Designing a minibinder for the repressor YvoA

A protein surface made largely of loops poses an awkward chemical problem. Its exposed backbone groups must give up water when a partner arrives, and its hydrophobic side chains are scattered among polar ones. The site here was such a surface, formed by loops and neighboring helices of YvoA, a helix-turn-helix transcriptional repressor from Oscillospiraceae.

The target sequence was: MHWSFSPDIPIYIQIIEQLEQMIVSGMLSPGDRLLSVREFAAEAGVNPNTMQKALTELEKKGVVSSQRTLGRFVTDDPMKLSELREEMAQKEITSFLGAMKRLGYTRSEVVALLNENKDAALRQTEKGADL

The starting binder, 87 residues long, was: SAREAAERELVDYLGRRIVDADLPPDASPAEKEAIFERWKPNQWLDFRAFRRETGDPEAAGRELLRVNGLSDETIDEVIAEARRRQQ

The two are predicted to dock like this:
Amino acid sequence: MHWSFSPDIPIYIQIIEQLEQMIVSGMLSPGDRLLSVREFAAEAGVNPNTMQKALTELEKKGVVSSQRTLGRFVTDDPMKLSELREEMAQKEITSFLGAMKRLGYTRSEVVALLNENKDAALRQTEKGADL
Amino acid sequence: SAREAAERELVDYLGRRIVDADLPPDASPAEKEAIFERWKPNQWLDFRAFRRETGDPEAAGRELLRVNGLSDETIDEVIAEARRRQQ
Repeated sequence: MHWSFSPDIPIYIQIIEQLEQMIVSGMLSPGDRLLSVREFAAEAGVNPNTMQKALTELEKKGVVSSQRTLGRFVTDDPMKLSELREEMAQKEITSFLGAMKRLGYTRSEVVALLNENKDAALRQTEKGADL
Repeated sequence: SAREAAERELVDYLGRRIVDADLPPDASPAEKEAIFERWKPNQWLDFRAFRRETGDPEAAGRELLRVNGLSDETIDEVIAEARRRQQ
């Protein structure tokens, strides 16, 4: 598992976001057993208390559940997984629209651009293919 | 810069106090140093995030200690000692 942190926001928030991405992408499957707090903390290079804070937030959201003596697991509730995916999509949409606004686009122009499926988006995808 | 160097010294001190609080009293100096070095880059990143939010190195240090699980009483003691080290 690869962790990458920036100085822009507190690390426990970045841990939440990276775990949510792994869950939604299927890198962590529904019902998977998670590493322990200590194992995650060791991999991430953080104090176990910082990791515990992140996992507690995921438990509060219902994305992760604790099973007494067995550990923590990714939820297998398809409604929770769908809600998480929708939440993450809304965050991406909000971020995207903010970026488009900074480039000078109106909402109507963005919608028109998305409906046209412009080559700029496809070219950006093709450019990343060589990685 | 002189400000960044002073903040790095503060964060190094706080990071050692975080390790001390996390490990048993009888942990060897080598064990403490290894864990300090492992956490140090991320303690610095977290300090910078809190510094950006608060605008104040001392407030950022308090948040760093809190997110690493230190009690308010211990935070007050650590911060008081950090101030004395600046004198």

All structures were models, and each verdict on stronger, weaker or unchanged binding came from computation, with nothing measured. Every mutant was built on and compared with the template, meaning the best design up to that point. All changes were in the binder, and target residues are labeled as such.

In the starting model, binder helix 2 supplied most of the interface. Arg38, Trp39 and Asn42 met the target's Ala44 to Pro48 stretch, while the residues from Leu45 to Arg52 ran along target Phe5 to Ile11. From helix 3, Val67 and Asn68 reached target Asn47, Asn49 and Thr50.

The first mutant combined Ile18→Tyr, Leu45→Gln, Arg48→Gly and Arg52→Thr, and it scored far below the template. Ile18 in helix 1 had only grazed target Asn47, but Leu45 had lain against target Phe5 and Pro7, Arg48 against that same proline, and Arg52 had formed a salt bridge with target Asp8. No reliable complex emerged. Plausibly, losing a hydrophobic side chain and a charge pair while putting flexible glycine into a helix was too much.

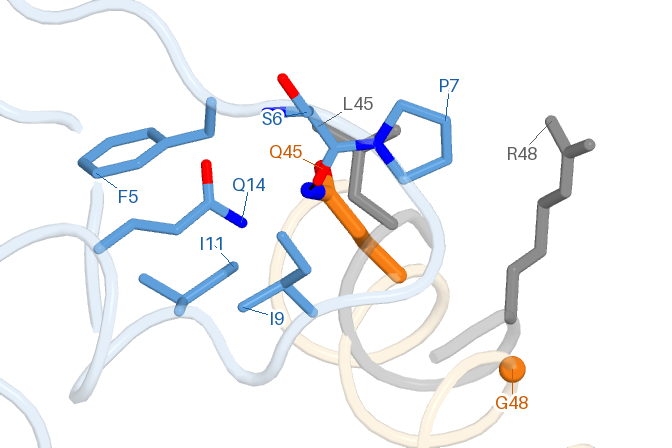
Leu45→Gln and Arg48→Gly near target Phe5, Pro7 and Ile11, with old side chains gray, new ones orange and target residues blue. Each close-up shows one of several predicted models, with close polar atoms joined by dashes; some don't hold up in repeat predictions, and the text doesn't count them.

With Pro57→Glu and Glu73→Ala, predicted binding was stronger, and this mutant became the template. Neither position, in helices 3 and 4 respectively, touched the target consistently before or after, so contacts did not explain the gain. Both new residues suit helices, which may have helped the binder's own fold.

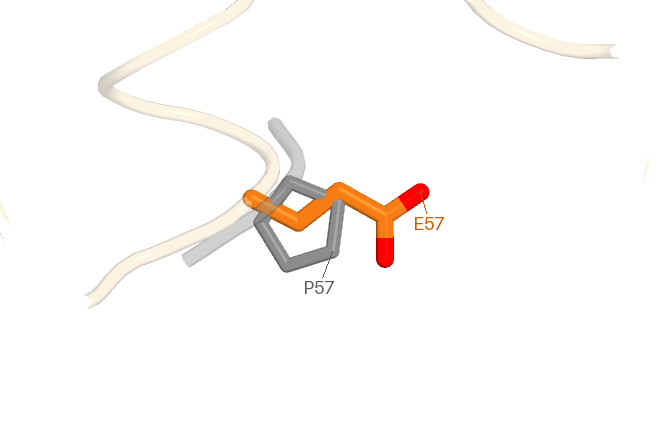
Pro57→Glu, with no target residue close enough to draw.

Leu23→Ala with Phe50→Tyr scored about level with the template and was not kept. Loop position 23 stayed clear of the target. On helix 2, tyrosine rested on target Pro10 as phenylalanine had, preserving a favorable pairing of aromatic and proline rings. Elsewhere, Val67 traded a backbone hydrogen bond to target Thr50 for packing on target Lys53.

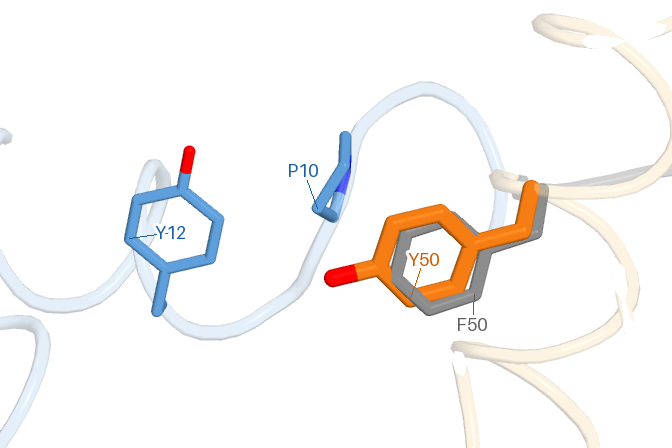
Phe50→Tyr beside target Pro10 and Tyr12.

The predicted effect of Gly15→Leu and Leu45→Ala was strongly negative, and the mutant was discarded. In the template, Leu45 covered target Phe5, Ser6 and Pro7, a patch that alanine is probably too short to fill. Gly15 had no steady target contact, though a leucine there might have crowded helix 1. Without a trustworthy model of the complex, neither idea could be checked.

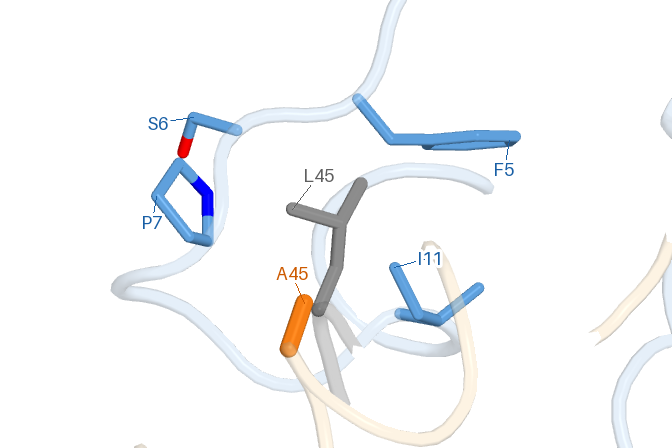
Leu45→Ala near target Phe5, Ser6, Pro7 and Ile11.

Trp39→Phe, Leu45→Ala, Arg52→Leu and Glu53→Gln together were predicted to weaken binding greatly, and no convincing pose was found. Trp39 had spread across target Gly45 to Pro48 and hydrogen-bonded to the backbone of target Val46. Phenylalanine offers a smaller ring and no NH donor. Leu45 was shortened again too, while Arg52 had only brushed target Pro7 and Asp8 in this template, and Glu53 had leaned on target Pro10. The blame could not be divided among them.

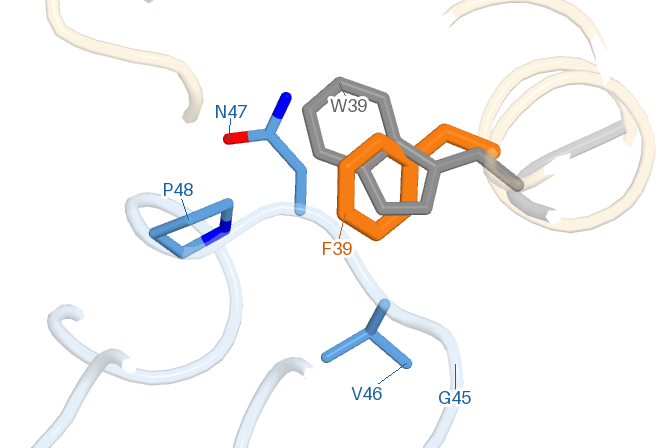
Trp39→Phe alongside target Gly45, Val46, Asn47 and Pro48.

Next came Ile18→Phe and Val67→Ile, which scored far below the template. Ile18 had scarcely reached target Asn47, and Val67 had bonded to target Thr50 through its backbone, which isoleucine could also do. The old contacts therefore did little to explain why the binder could no longer be placed with confidence. Both changes added bulk, so crowding was one possibility.

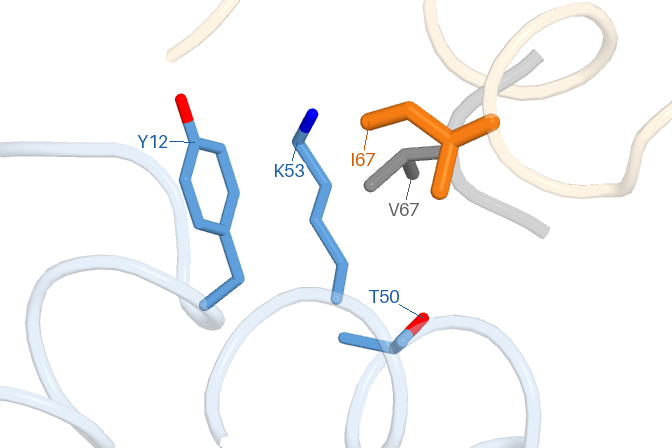
Val67→Ile, overlaid on the earlier design's pose, near target Tyr12, Thr50 and Lys53.

Predicted binding was much weaker for Phe50→Val with Asn68→Tyr, and the binding geometry became uncertain. Valine removed the ring that had met target Pro10. Asn68 had nestled against target Asn47 while its backbone bonded to target Asn49, and a large tyrosine may have been hard to accommodate in that polar corner.

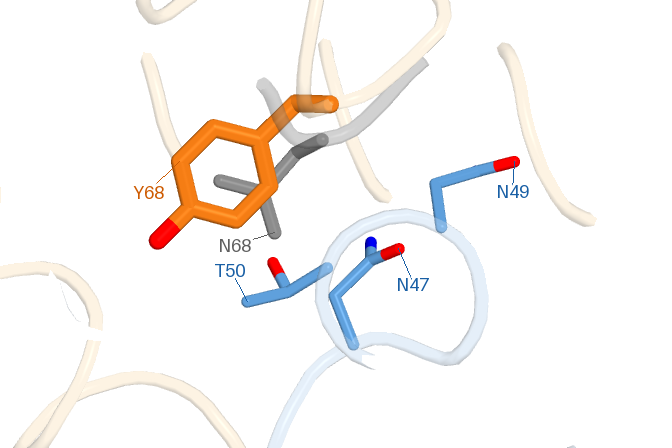
Asn68→Tyr near target Asn47, Asn49 and Thr50.

Arg48→Phe and Arg52→Glu had a large negative predicted effect, leaving no dependable pose. Arg48 had lain on target Pro7, and Arg52 had hovered at the edge of target Pro7 and Asp8. Glutamate would put a negative charge near that aspartate, making repulsion a reasonable guess, although the rigid ring at 48 could also have fitted poorly.

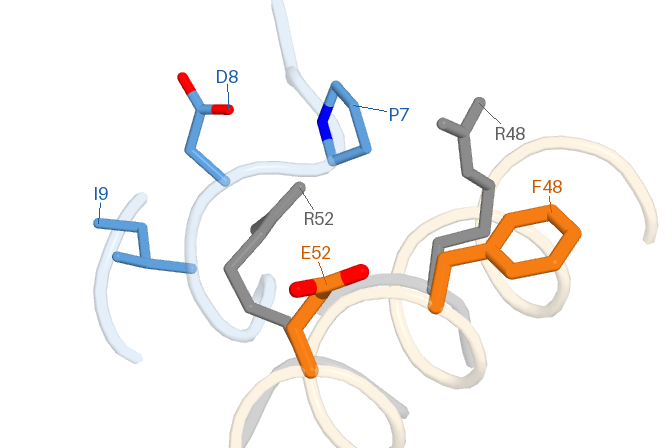
Arg52→Glu and Arg48→Phe near target Pro7, Asp8 and Ile9.

Pro25→Ala with Phe50→Tyr scored above the template and replaced it. Loop position 25 made no lasting target contact with either side chain, and Tyr50 again took over the packing on target Pro10. Since the same tyrosine had been neutral alongside Leu23→Ala, the accompanying loop change seemed to matter. The contacts could not show whether Ala25 helped or Ala23 had masked a benefit of tyrosine.

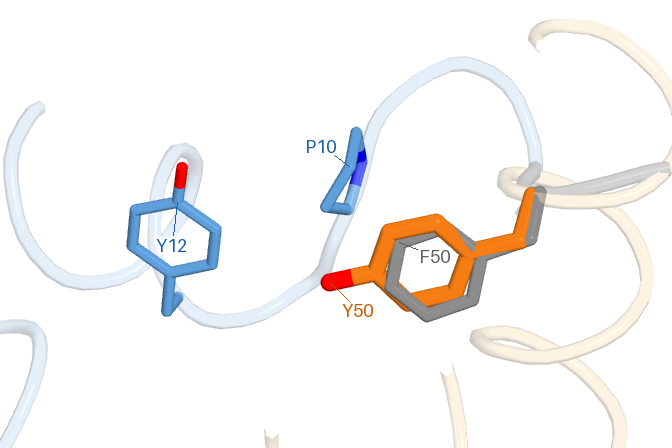
Phe50→Tyr next to target Pro10 and Tyr12.

A mutant carrying Asp22→His, Leu45→Val, Arg48→Tyr and Glu53→Arg was predicted to bind far more weakly. Asp22 in helix 1 had only skimmed target Asn47 to Asn49, and Glu53 had skimmed target Pro10. The firmer contacts belonged to Leu45 and Arg48, around target Pro7. Valine is shorter than leucine and less comfortable in a helix, which may have contributed, but no credible complex was available to inspect.

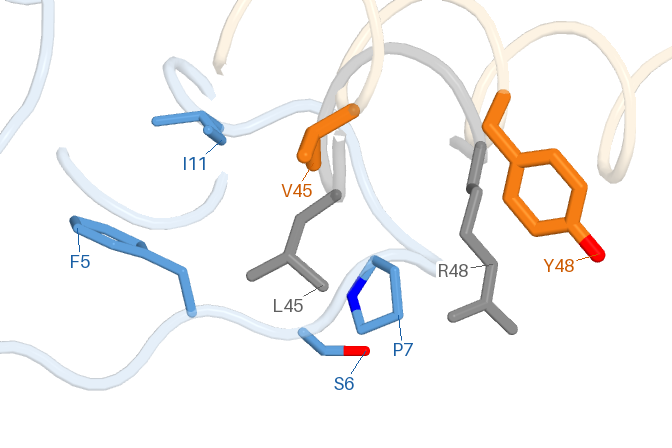
Leu45→Val and Arg48→Tyr near target Phe5, Ser6, Pro7 and Ile11.

Leu14→Phe, Asp22→Glu, Gln43→Met and Arg48→Leu were predicted to strengthen binding, and all four passed into the template. Glutamate, one methylene longer than aspartate, turned a glancing approach into a hydrogen bond with target Asn49. Leu48 kept the contact with target Pro7 using a nonpolar side chain well matched to proline. Positions 14 and 43 remained out of steady contact. Meanwhile Arg38 gained a hydrogen bond to the backbone of target Glu43 and packing on target Gly45, and the Asn68 backbone gained a bond to target Asn47. The benefit could be credited only to the whole set.

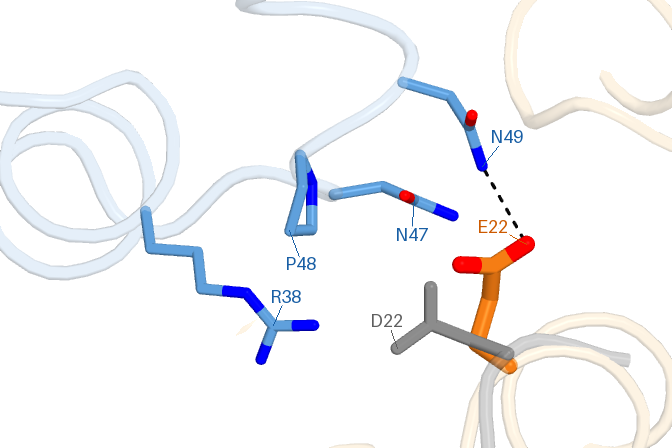
Asp22→Glu near target Arg38, Asn47, Pro48 and Asn49.

For Arg38→Glu with Leu45→Ser, the predicted effect was sharply negative and the pose was unresolved. The binder's Arg38 had donated hydrogen bonds to the backbone of target Ala42 and Glu43, at the end of a helix where exposed carbonyls favor a positive partner. Glutamate reversed the charge and could not donate those bonds. Serine also removed most of the hydrophobic cover over target Phe5 and Pro7.

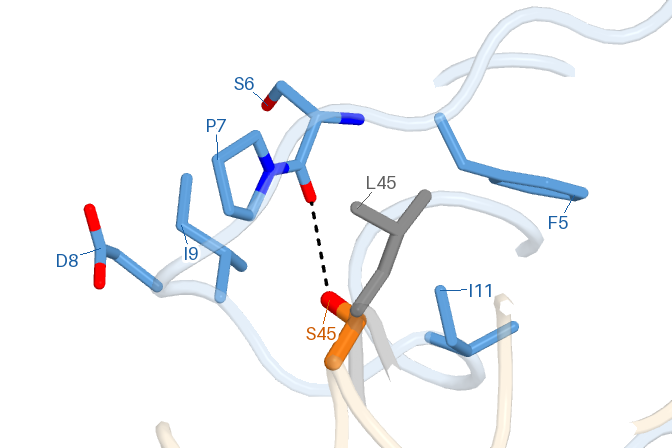
Leu45→Ser near target Phe5 through Ile9 and Ile11.

Asn42→Gly and Ala49→Val scored far below the template, with no well-defined complex. Asn42 had done double duty, fitting against target Phe5, Ile11 and Val46 while bonding to the backbone of target Ala44 and Gly45. Glycine had no side chain for either job. Ala49 had sat against target Ile9 and Pro10, close enough for a backbone-to-backbone bond with target Pro7, so valine may also have been a tight fit.

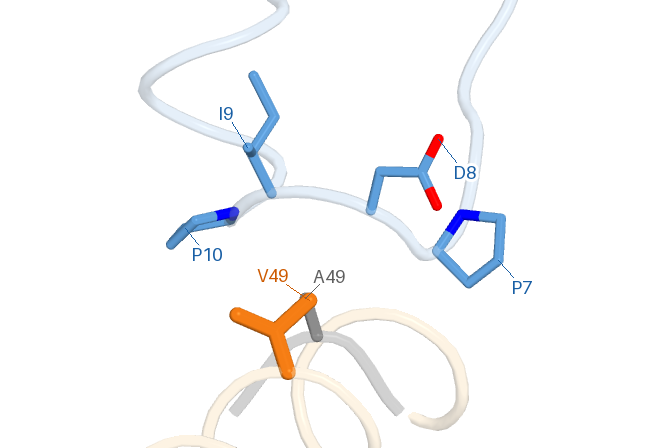
Ala49→Val beside target Pro7, Asp8, Ile9 and Pro10.

Predicted binding also fell steeply with Arg38→Ser and Leu45→Met. This time the complex could be examined. Methionine covered target Phe5, Ser6 and Pro7 as leucine had, whereas Ser38 lost the bonds to target Ala42 and Glu43 and hardly reached target Gly45. That pointed toward the missing arginine, though methionine could have packed less well against the same neighbors.

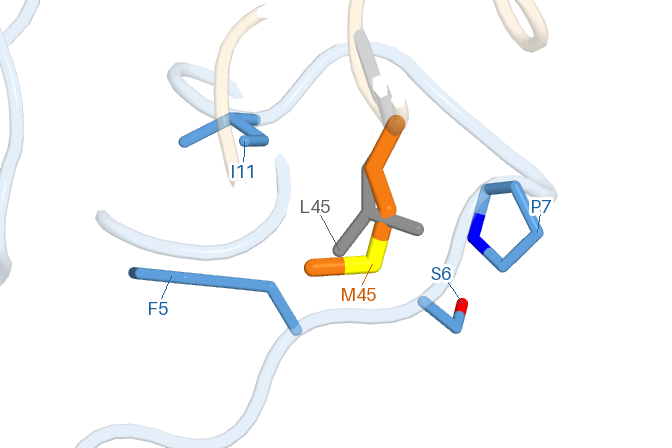
Leu45→Met against target Phe5, Ser6, Pro7 and Ile11.

Arg52→His paired with Gly69→Leu was predicted to weaken binding substantially. In this template Arg52 formed the salt bridge with target Asp8, which the shorter, mostly neutral histidine only grazed. Leu69, in the loop after helix 3, settled against target Asn49, which glycine had barely met. However, Trp39 lost its packing on target Gly45 and Asn68 lost its backbone bond to target Asn47. The added contact apparently came at the expense of the surrounding fit.

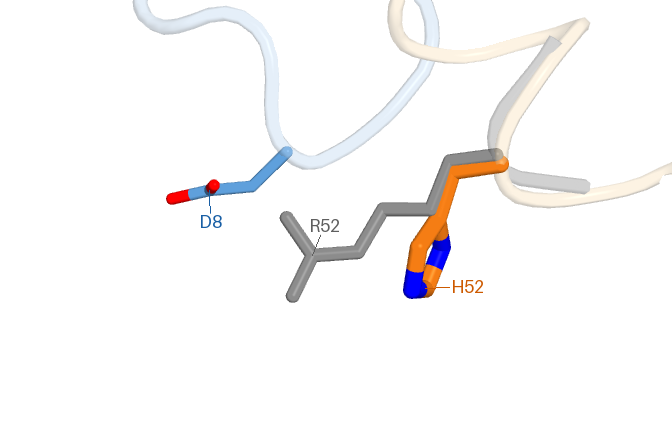
Arg52→His near target Asp8.

The combination of Asp46→Ser, Leu48→Asp, Glu53→Gln and Val67→Gln scored well below the template, a large drop that left the pose in doubt. Asp46 had both touched target Ile11 and hydrogen-bonded to its backbone, a distance serine might not span. Leu48 on target Pro7 and Val67 on target Lys53 were nonpolar contacts, now handed to polar side chains. Glu53 had been marginal, at the edge of target Pro10.

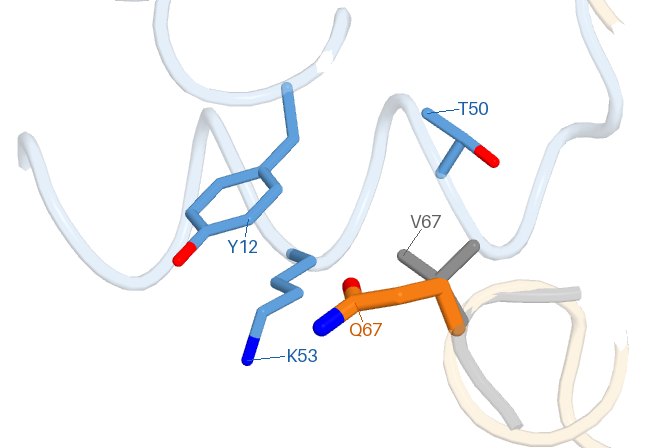
Val67→Gln, overlaid on the earlier design's pose, near target Tyr12, Thr50 and Lys53.

With Leu45→Gln, Asp46→Asn, Ala49→Phe and Val67→Ala, predicted binding was much weaker and no reliable placement was obtained. Glutamine brought an amide to the patch at target Phe5 and Pro7, and asparagine removed the charge facing the backbone of target Ile11. Phenylalanine probably overfilled the narrow space by target Ile9 and Pro10, while alanine shortened the reach toward target Lys53. Any of these could have contributed.

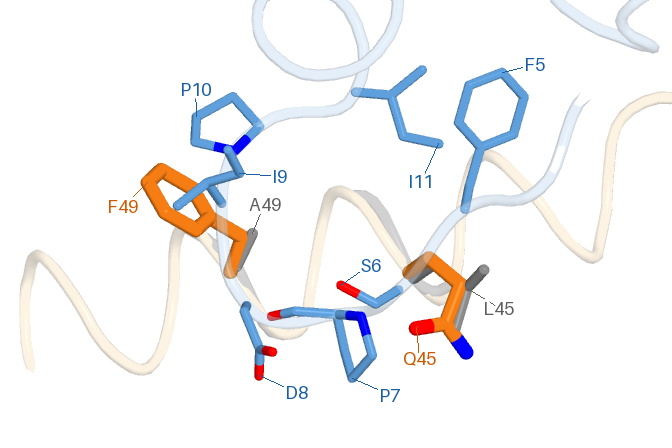
Ala49→Phe and Leu45→Gln, overlaid on the earlier design's pose, along target Phe5 to Ile11.

Leu45→Glu and Asn68→Met gave a strongly negative predicted effect, again without a believable complex. Glutamate would have put a charge against the nonpolar rings of target Phe5 and Pro7. Asn68 had bonded to target Asn47 and Asn49 through its backbone and to target Asn47 through its side chain, whose amide methionine could not imitate.

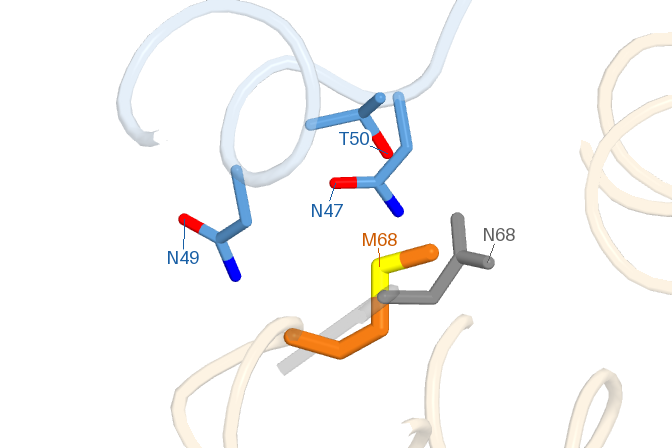
Asn68→Met near target Asn47, Asn49 and Thr50.

Glu22→Asp, Arg38→Lys, Leu45→Phe and Ala49→Val scored far below the template, which was retained. Asp22 fell short of the bond to target Asn49. Lys38 still bonded to target Ala42 and lay against it and target Gly45, but lost target Glu43. Phe45 extended its packing to target Ile11, while Val49 touched target Pro7, Ile9 and Pro10 without the backbone bond. Arg52 switched from target Asp8 to the backbone of target Pro7, and Asn68 lost its side-chain bond to target Asn47. Extra bulk seemingly did not make up for the lost polar pairings.

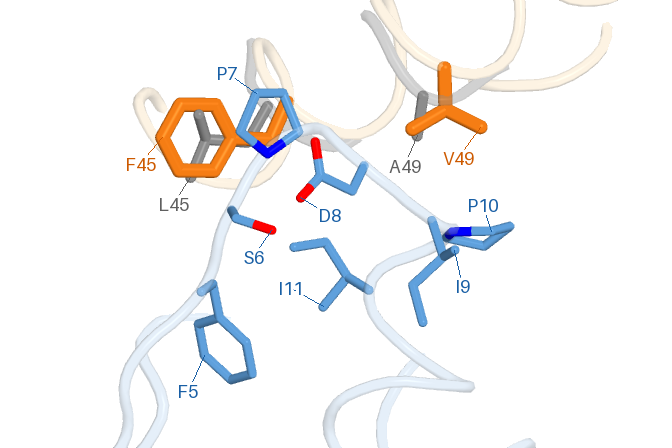
Leu45→Phe and Ala49→Val along target Phe5 to Ile11.

The best design overall therefore carried Leu14→Phe, Asp22→Glu, Pro25→Ala, Gln43→Met, Arg48→Leu, Phe50→Tyr, Pro57→Glu and Glu73→Ala. It scored far above the starting binder, and its interface was predicted with confidence.

Its sequence was: SAREAAERELVDYFGRRIVDAELPADASPAEKEAIFERWKPNMWLDFLAYRRETGDEEAAGRELLRVNGLSDATIDEVIAEARRRQQ

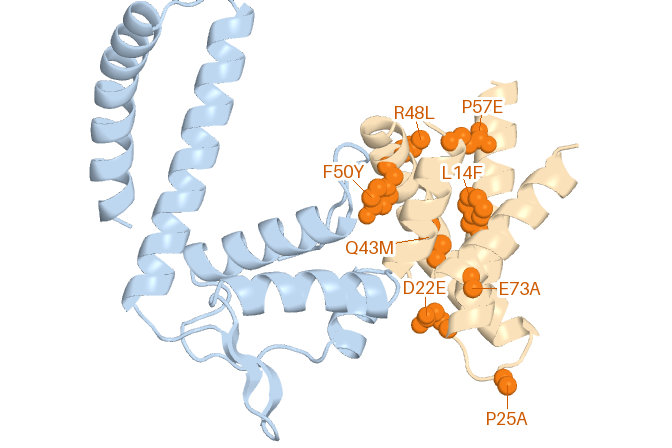
The whole final complex, with the target pale blue, the binder pale orange and side chains that differ from the start as orange spheres.

Because changes always came in groups, the lessons for single positions remained inferences. Along the target's Phe5 to Ile11 loop, the predictions favored leucine at binder positions 45 and 48, a small Ala49, and an aromatic ring at 50 against target Pro10. Asp46 served the backbone of target Ile11, and Arg52 complemented target Asp8. Across target Ala42 to Pro48, they favored side chains able to hydrogen-bond to exposed backbone, namely Arg38, Trp39 and Asn42. Glu22 and Asn68 suited target Asn49 and Asn47, with Val67 against target Lys53.

The predictions argued against replacing Leu45, especially with something small or polar, adding bulk at 49 or 68, and giving up either arginine at 38 or 52. They favored keeping this central network intact while exploring its rim and the positions away from the target.